Mutating an antibody Fv against a DUF2283 domain-containing protein

The chemical problem at this site was how to grip a loop that mixes aromatic rings with acidic groups, flanked by polar helix and strand residues. Rings offer surface to cover, but burying charges or backbone groups is costly unless they find partners.

Target: MKLHVVYNKDGDIVAAARVDTTAPVRIRPNADEQAGHRAADVYVPAEYHHYDLAGVCQNLKVDVKSKSPDLKPKD

Starting Fv: VH: EVQLVESGGGLVQPGGSLRLSCAASGFTISDVFIHWVRQAPGKGLEWVAYINTDLDSISYADSVKGRFTISADTSKNTAYLQMNSLRAEDTAVYYCARLSGEYGSVQGLDYWGQGTLVTVSS VL: DIQMTQSPSSLSASVGDRVTITCRASQSVRTLVAWYQQKPGKAPKLLIYSASTLQSGVPSRFSGSRSGTDFTLTISSLQPEDFATYYCQQSHKLPLTFGQGTKVEIK

This is the structural model for those sequences.
């Protein structure tokens, strides 16, 4: 499962959309670079595949300390 | 009025197959996660599998991978659990349940069916 | 897999008693713990989700709390209809896992 996420400098997800290559139009949230936001495509680890988008935003964050943006649990 | 109704349980010999149905009413099954949870006689609850058709998301417990297949027919608002290569340890009441999904978060299984008994015995 | 270790396995109590059931997760599950009540021959019924949020229609004598990886279900004043088996369940990581259950019996 692949998501397009917008996250702040601490890794908190502020917007997310599913990356669906079968859709005729992709909806991707834009990163507000003036607010210090970043955007990335991330794979959801298999252990969290039972989350919907709201669940991802509420319970997971981007690991900003890793070289590639990966999802990890919030504290 | 949310409701889930399981059907398709019965007596089957080891190595046999059954297909369980989970008919939903009061909500659209494609919008939520539908889970199967089983309970062996006198035992606790064990998660088996889930499906969410909108997210193209399916997962299985290790104990049933390769033998069980979960699916849904959105036109009938019904989820299915195809159980093949059944074993004695698969004997249980099988429940389908909806993950609490009014606002789409992983909260709890808020509606359950009545359960359907699967007995695997020679 | 995350183990949910529930204690006690059973208890005997009288109507009016305060009953406490605990559940320990083998690793962090954040707040993603639910509690269920199950009566013989019936499906489980959701009581508490997100560790402490009461499900709609559940009596206020039920409450849930969290301290780290320890989760508690409390029945402040046990009623005759509360004799049942109670299960905790984590939904943080697959596979979803349940505690082994706590049977609450009349003394």
């Amino acid at each position: 499962m692949k998501l397009h996420v917008v996250y702040n400098k601490d890794g908190d997800i502020v917007a997310a959309a599913r990356v669906d290559t079968t859709a005729p139009v992709r909806i991707r949230p834009n990163a507000d670079e003036q607010a210090g936001h970043r955007a990335a495509d991330v794979y959801v680890p298999a252990e969290y595949h039972h989350y919907d988008l709201a669940g991802v935003c509420q319970n997971l964050k981007v690991d900003v300390k890793s070289k590639s943006p990966d999802l990890k649990p919030k504290d | 009025e949310v409701q889930l109704v399981e059907s398709g349980g019965g007596l089957v010999q080891p190595g046999g197959s059954l297909r369980l149905s989970c008919a939903a009413s009061g909500f659209t099954i494609s919008d939520v996660f539908i889970h199967w949870v089983r309970q062996a006689p006198g035992k606790g609850l064990e998660w088996v599998a889930y499906i969410n058709t909108d997210l193209d998301s399916i997962s299985y417990a290790d104990s049933v991978k390769g033998r069980f297949t979960i699916s849904a027919d959105t036109s009938k608002n019904t989820a299915y659990l195809q159980m093949n290569s059944l074993r004695a340890e698969d004997t249980a009441v099988y429940y389908c349940a909806r993950l609490s999904g009014e606002y789409g978060s992983v909260q709890g299984l808020d509606y359950w069916g009545q359960g359907t008994l699967v007995t695997v015995s020679s | 897999d995350i183990q949910m270790t529930q204690s006690p396995s059973s208890l005997s109590a009288s109507v009016g008693d305060r009953v406490t059931i605990t559940c320990r997760a083998s690793q962090s599950v954040r707040t993603l713990v639910a509690w269920y009540q199950q009566k013989p021959g019936k499906a489980p019924k959701l009581l508490i989700y997100s560790a402490s949020t009461l499900q709609s229609g559940v009596p206020s004598r039920f409450s849930g709390s969290r301290s780290g990886t320890d989760f508690t279900l409390t029945i402040s004043s046990l009623q005759p209809e509360d004799f049942a088996t109670y299960y905790c369940q984590q939904s943080h990581k697959l596979p979803l896992t349940f505690g082994q259950g706590t049977k609450v019996e009349i003394k």

Binder residues carry the prefix H: (heavy) or L: (light), and target residues have none. Numbering is sequential along each chain. Initially, the heavy CDRs and CDR-L3 surrounded the target's E47–D52 loop, while CDR-L1 reached N59 and K74. All structures and binding changes here were computed, and nothing was measured in the lab.

1. The first candidate combined D to H at H:56 with S to V at H:105, and computed binding went down. H:D56 had only grazed R18, and histidine found no steady partner. H:S105 had made a backbone hydrogen bond to D52, whereas valine merely brushed Q58, so that lost bond may have mattered.

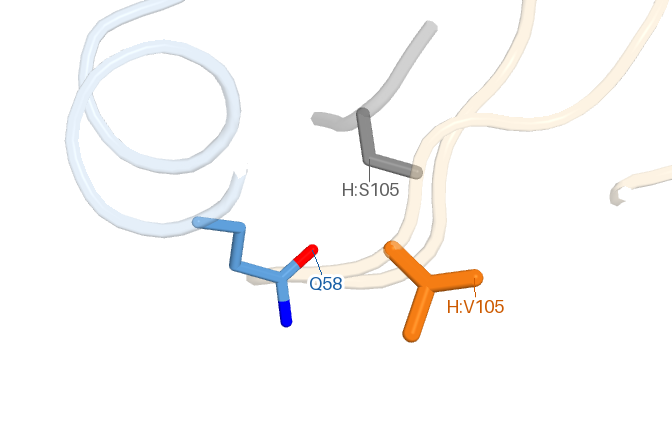
S to V at H:105 near Q58, with the old binder overlaid on the new pose (old side chain gray, new orange, target residues blue). Throughout, dashed lines are the polar contacts of just the one model drawn; the text goes by what most predictions agree on, which may be fewer bonds.

2. With F to V at H:33 and L to Y at L:94, the predicted effect was strongly negative. H:F33 had rested against H50, Y51 and D52, while L:L94 had lain against E47 and H50. The variant could not be placed reliably, leaving its contacts unknown.

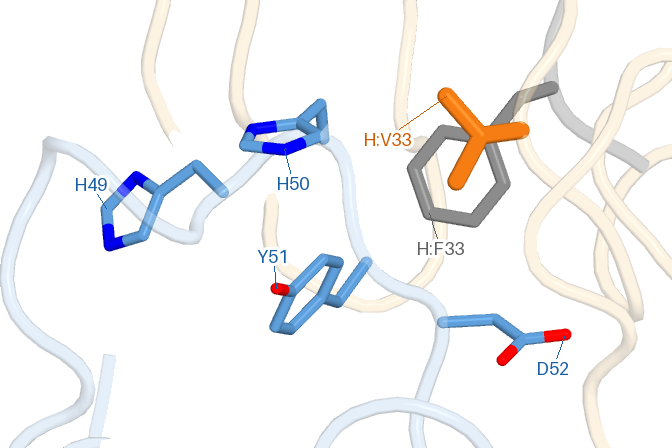
F to V at H:33, with H49, H50, Y51 and D52.

3. A candidate carrying D to L at H:54 and V to Y at H:106 underperformed in silico. Position H:54 traded a backbone hydrogen bond to R18 for contact with D20, an awkward partner for leucine. Tyrosine met A54 and Q58 instead of H50 and Y51, perhaps being too large for valine's spot.

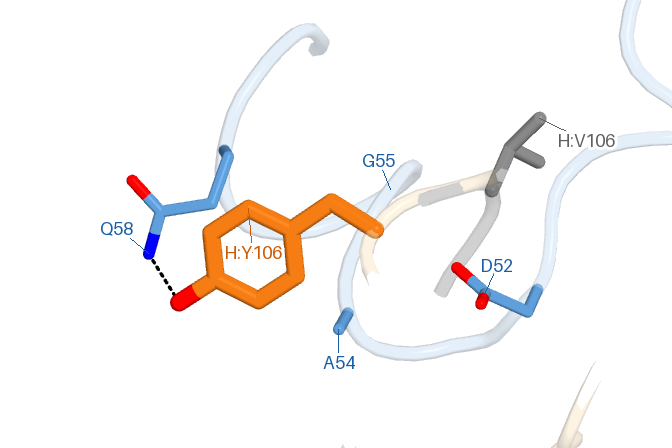
V to Y at H:106 with D52, A54, G55 and Q58, the old binder overlaid on the new pose.

4. After S to A at H:105 and L to V at L:94, the modelled interaction got much weaker. The original residues had made backbone hydrogen bonds to D52 and E47, respectively. No trustworthy pose emerged to show what these small changes disturbed.

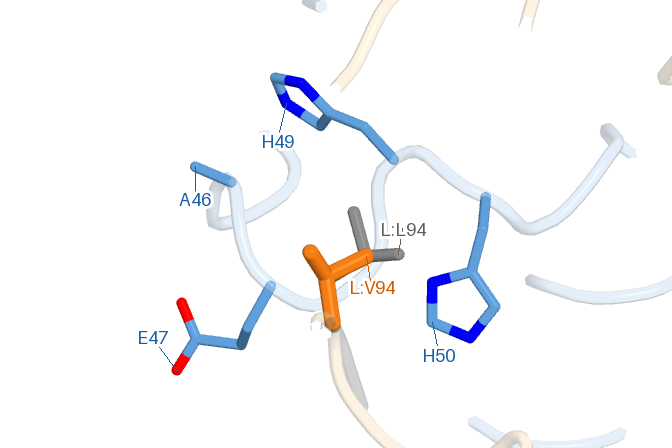
L to V at L:94, with A46, E47, H49 and H50.

5. Mutating R to K at L:30 and L to V at L:96 gave what was expected to be a weaker binder. L:R30 had hydrogen-bonded to N59 and the backbones of K74 and D75, while L:L96 only skimmed H50. Lysine keeps the charge but lacks arginine's broad fan of donors, a tentative explanation since the new pose was uncertain.

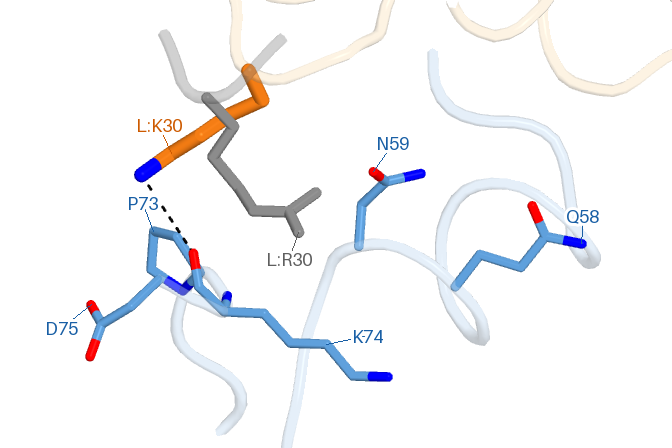
R to K at L:30, with Q58, N59, P73, K74 and D75.

6. With Y to G at H:103 and H to L at L:92, computed binding went up. Tyrosine had hardly reached A54, whereas glycine made a backbone hydrogen bond to Q58, possibly by letting CDR-H3 bend closer. L:L92 gave up histidine's side-chain bond to Y51 and backbone bond to H50, but kept the backbone bond to Y51 and contact with P73, a natural partner for leucine. Both mutations were carried forward.

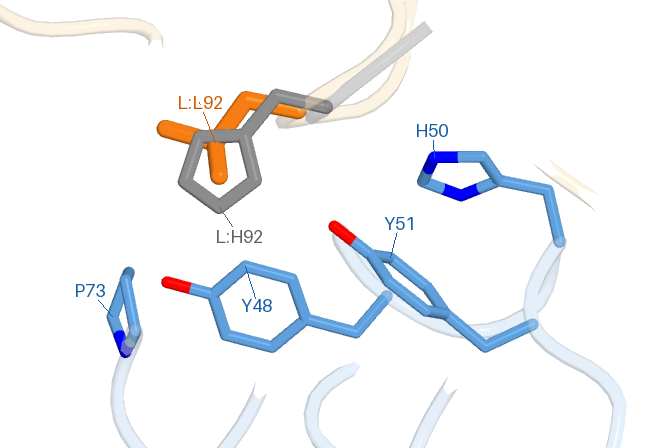
H to L at L:92, with Y48, H50, Y51 and P73.

7. The pair F to L at H:33 and V to A at H:106 underperformed the new best badly in silico. Leucine retained only H50, and alanine met A54 instead of H50 and Y51. The pose shifted, and H:Y50 lost its bonds to the H49 and H50 backbones. New contacts, including an H:D54–R18 salt bridge, apparently could not offset the thinner cover over the rings.

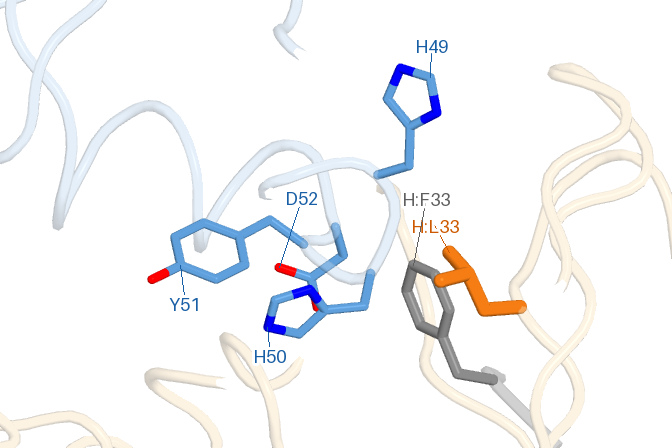
F to L at H:33, with H49, H50, Y51 and D52.

8. For L to S at H:99 with V to L at H:106, the predicted effect was positive. Serine dropped a marginal contact with H50, and H:L106 leaned on Y51 alone. Although H:F33 left D52, the backbones of H:G103 and H:G104 now bonded to that residue, and the H:S105 backbone paired with that of H50. The two mutations seemingly reseated CDR-H3 along the target loop, and both joined the best design so far.

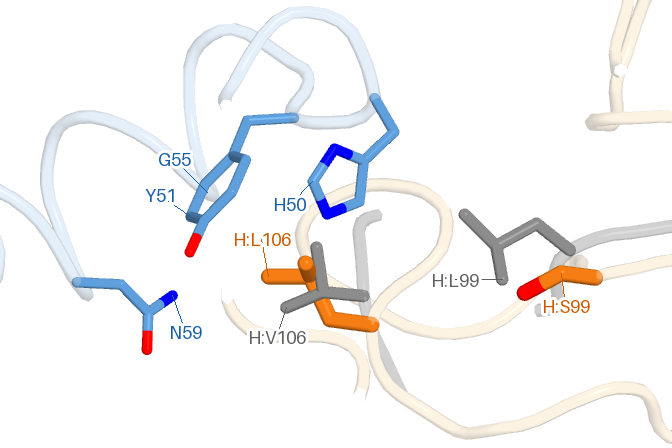
V to L at H:106 and L to S at H:99, with H50, Y51, G55 and N59.

9. Reverting L to V at H:106, alongside R to S at L:30, made the modelled interaction weaker. Valine still met Y51, but the H:G103–D52 backbone bond disappeared. Serine, probably too short to replace arginine, lost the bonds to N59 and K74 and only grazed K74 and D75.

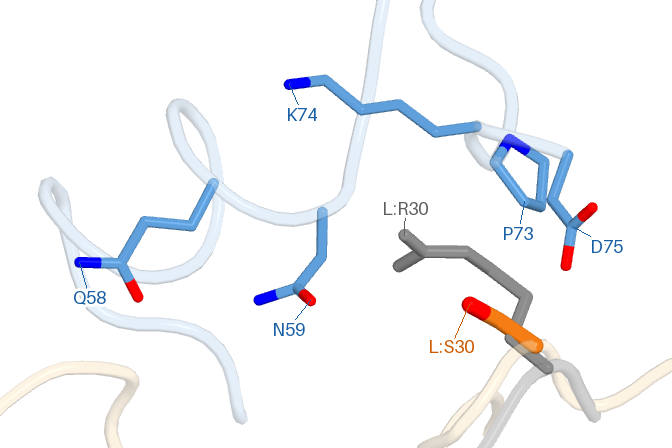
R to S at L:30, with Q58, N59, P73, K74 and D75.

10. Computed binding went down with L to Y at H:55 and L to D at L:94. Tyrosine exchanged a backbone bond to R18 for one from its side chain to the L53 backbone, and touched M1, R18 and D52. Aspartate kept the E47 backbone pairing and hydrogen-bonded to H50. However, the L:K93–E47 salt bridge vanished, perhaps because a second acid now sat beside E47.

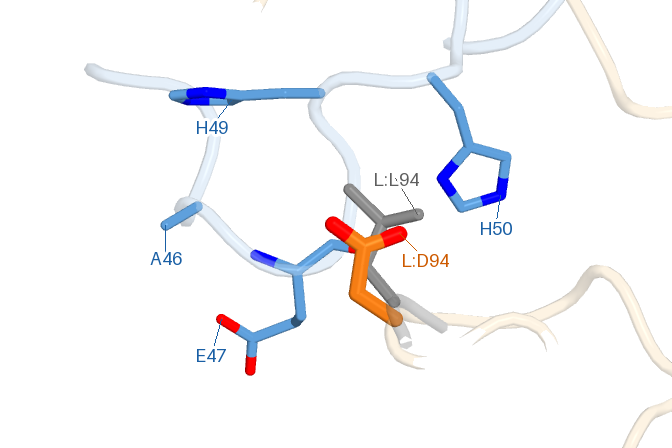
L to D at L:94, with A46, E47, H49 and H50.

11. The candidate with S to L at H:105 and L to M at L:32 was expected to be a far weaker binder. Methionine made fuller contact with Y51 and N59, but H:L105 lost serine's backbone pairing with H50. The H:G103–D52 bond and H:L106–Y51 contact also went, suggesting that added bulk displaced CDR-H3.

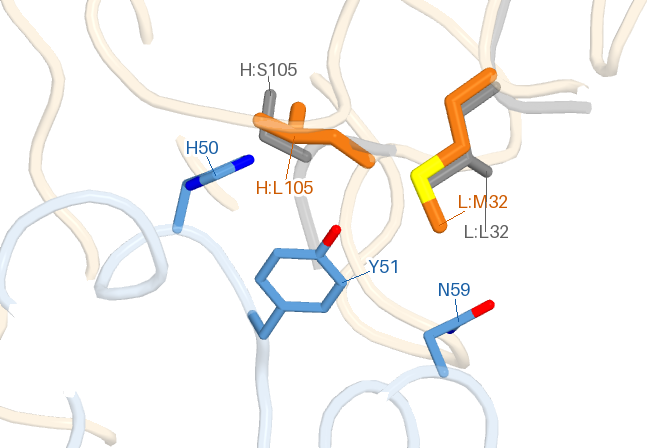
L to M at L:32 and S to L at H:105, with H50, Y51 and N59.

12. Changing K to G at L:93 and L to G at L:94 sent computed binding sharply down. This removed the side chains that had salt-bridged E47 and covered Y48 and H50. Adjacent glycines may also have loosened CDR-L3, though no dependable pose was obtained.

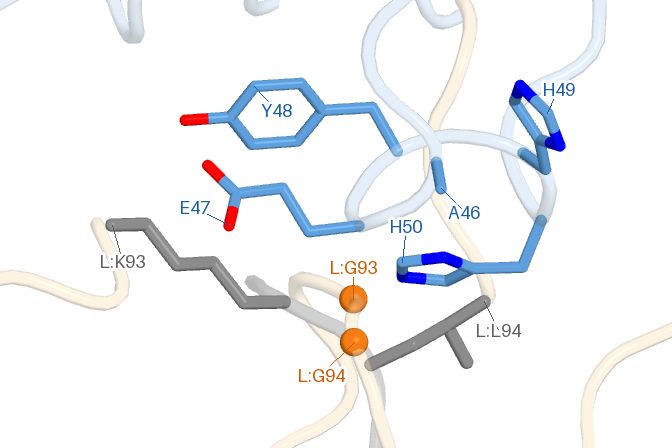
K to G at L:93 and L to G at L:94, overlaid on the earlier design's pose, with A46, E47, Y48, H49 and H50.

13. With L to R at L:92 and K to R at L:93, the modelled interaction became much weaker. L:R93 preserved lysine's contacts, including the salt bridge. L:R92 left P73 and bonded to the K74 backbone, while L:R30 lost its bonds to the N59 and K74 backbones. The arginines at L:30 and L:92 may have competed for one site.

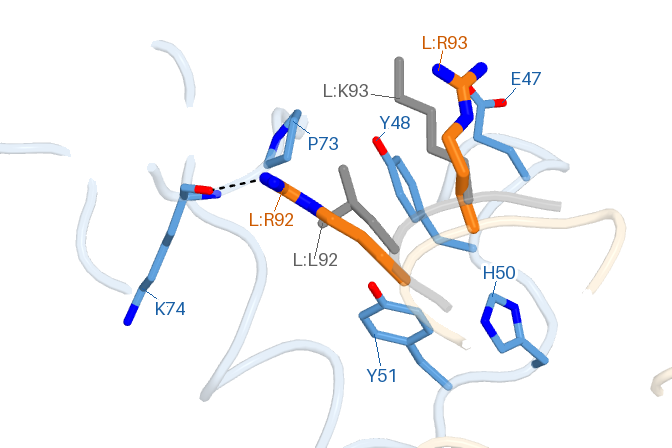
L to R at L:92 and K to R at L:93, with E47, Y48, H50, Y51, P73 and K74.

14. The predicted effect of F to I at H:33 plus L to V at L:32 was severely negative. H:F33 had lain against H50, while L:L32 only skirted Y51 and N59. The new pose was unreliable, but as with valine and leucine at H:33, losing the flat ring was a plausible cause.

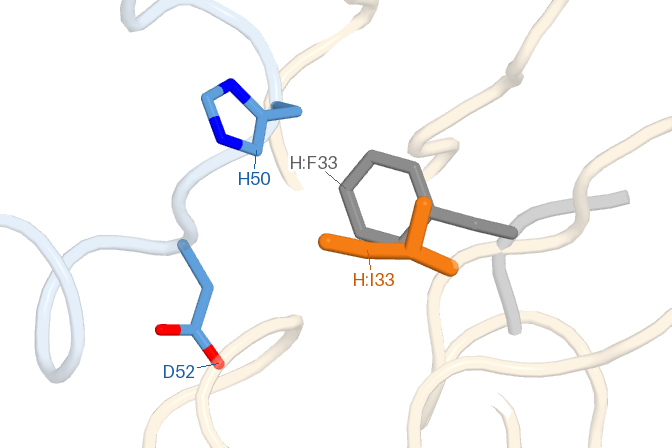
F to I at H:33, with H50 and D52.

15. Combining S to L at H:57 with S to T at H:105 gave a candidate that greatly underperformed in silico. Leucine touched H49 but had no hydroxyl to bond to its backbone. Threonine stayed against H50 without the backbone pairing, and the H:Y50–H50 and H:G103–D52 bonds were lost too. Nonpolar contact seemed a poor substitute for this network.

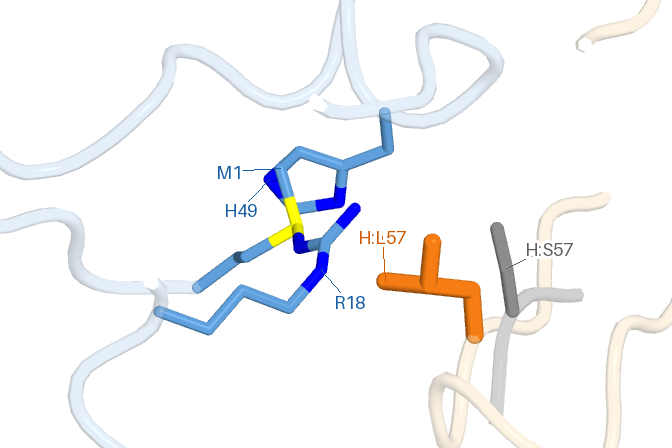
S to L at H:57, with M1, R18 and H49.

16. Swapping L to I at both L:32 and L:94 lowered computed binding steeply. L:I32 still brushed Y51 and N59, and L:I94 kept leucine's interactions with E47 and H50. The contacts did not explain the drop.

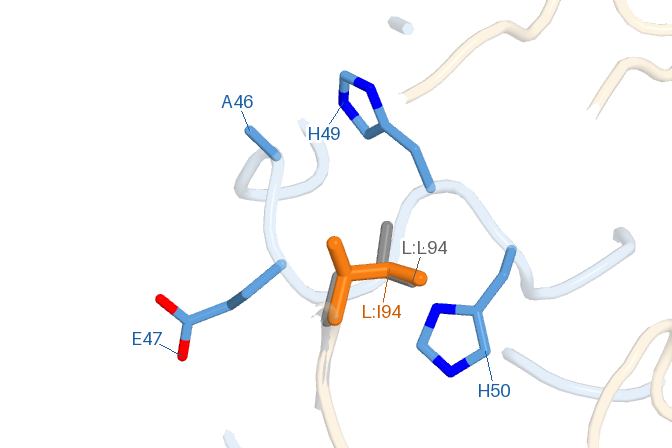
L to I at L:94, with A46, E47, H49 and H50.

17. Restoring tyrosine, G to Y at H:103, together with L to R at L:94, yielded what was expected to be a much weaker binder. The replaced residues had paired with the D52 and E47 backbones, respectively. Larger side chains might have obstructed both pairings, but the pose was too uncertain to tell.

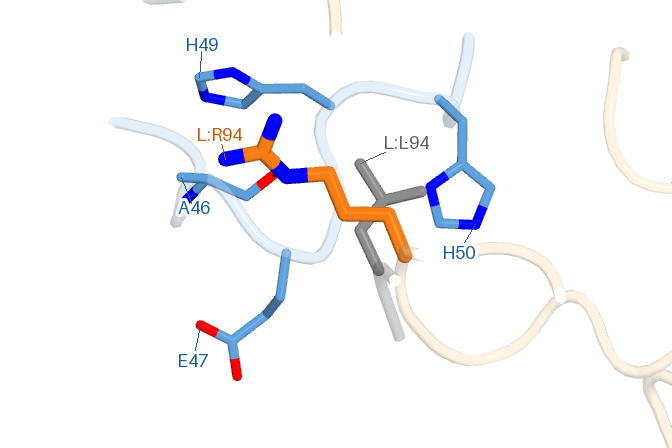
L to R at L:94, with A46, E47, H49 and H50.

The overall best was candidate 8, carrying H:S99, H:G103, H:L106 and L:L92. It far outperformed the starting Fv in silico, with moderate confidence in its modelled interface.

Final Fv: VH: EVQLVESGGGLVQPGGSLRLSCAASGFTISDVFIHWVRQAPGKGLEWVAYINTDLDSISYADSVKGRFTISADTSKNTAYLQMNSLRAEDTAVYYCARSSGEGGSLQGLDYWGQGTLVTVSS VL: DIQMTQSPSSLSASVGDRVTITCRASQSVRTLVAWYQQKPGKAPKLLIYSASTLQSGVPSRFSGSRSGTDFTLTISSLQPEDFATYYCQQSLKLPLTFGQGTKVEIK

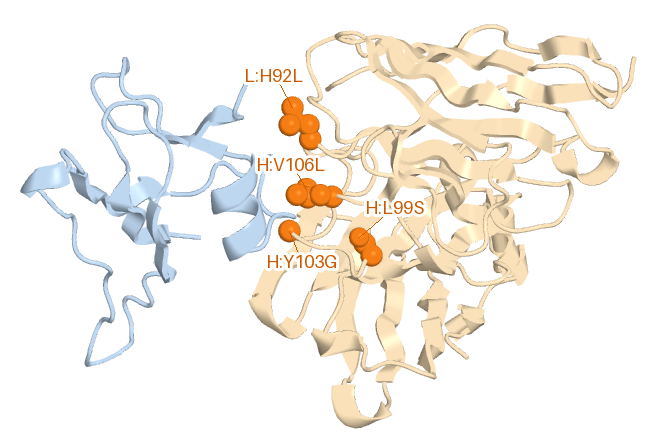
The final complex, with the target pale blue, the binder pale orange and side chains that differ from the start as orange spheres.

Because mutations always came in pairs, single-position preferences remained inferences. The predictions favored a binder that hydrogen-bonded along the backbone of the E47–D52 loop while covering its rings. That meant hydroxyls at H:Y50 and H:S57, and a compact CDR-H3 with glycine at H:103 and H:104 and serine at H:99 and H:105. Around H50 and Y51, they favored an aromatic ring at H:33 and leucine at H:106 and L:94, with further leucines at L:92 against P73 and H:55 against D52. At the edges, they favored a positive charge at L:93 for E47 and arginine at L:30 for N59 and K74.

The changes to avoid, by the same predictions, were bulk at H:103 or H:105, aliphatic replacements for H:F33, an arginine at L:92 crowding L:R30, and an acid beside E47. Even conservative swaps deserved caution: every candidate that altered L:L32, L:L94 or H:S105 lost computed binding.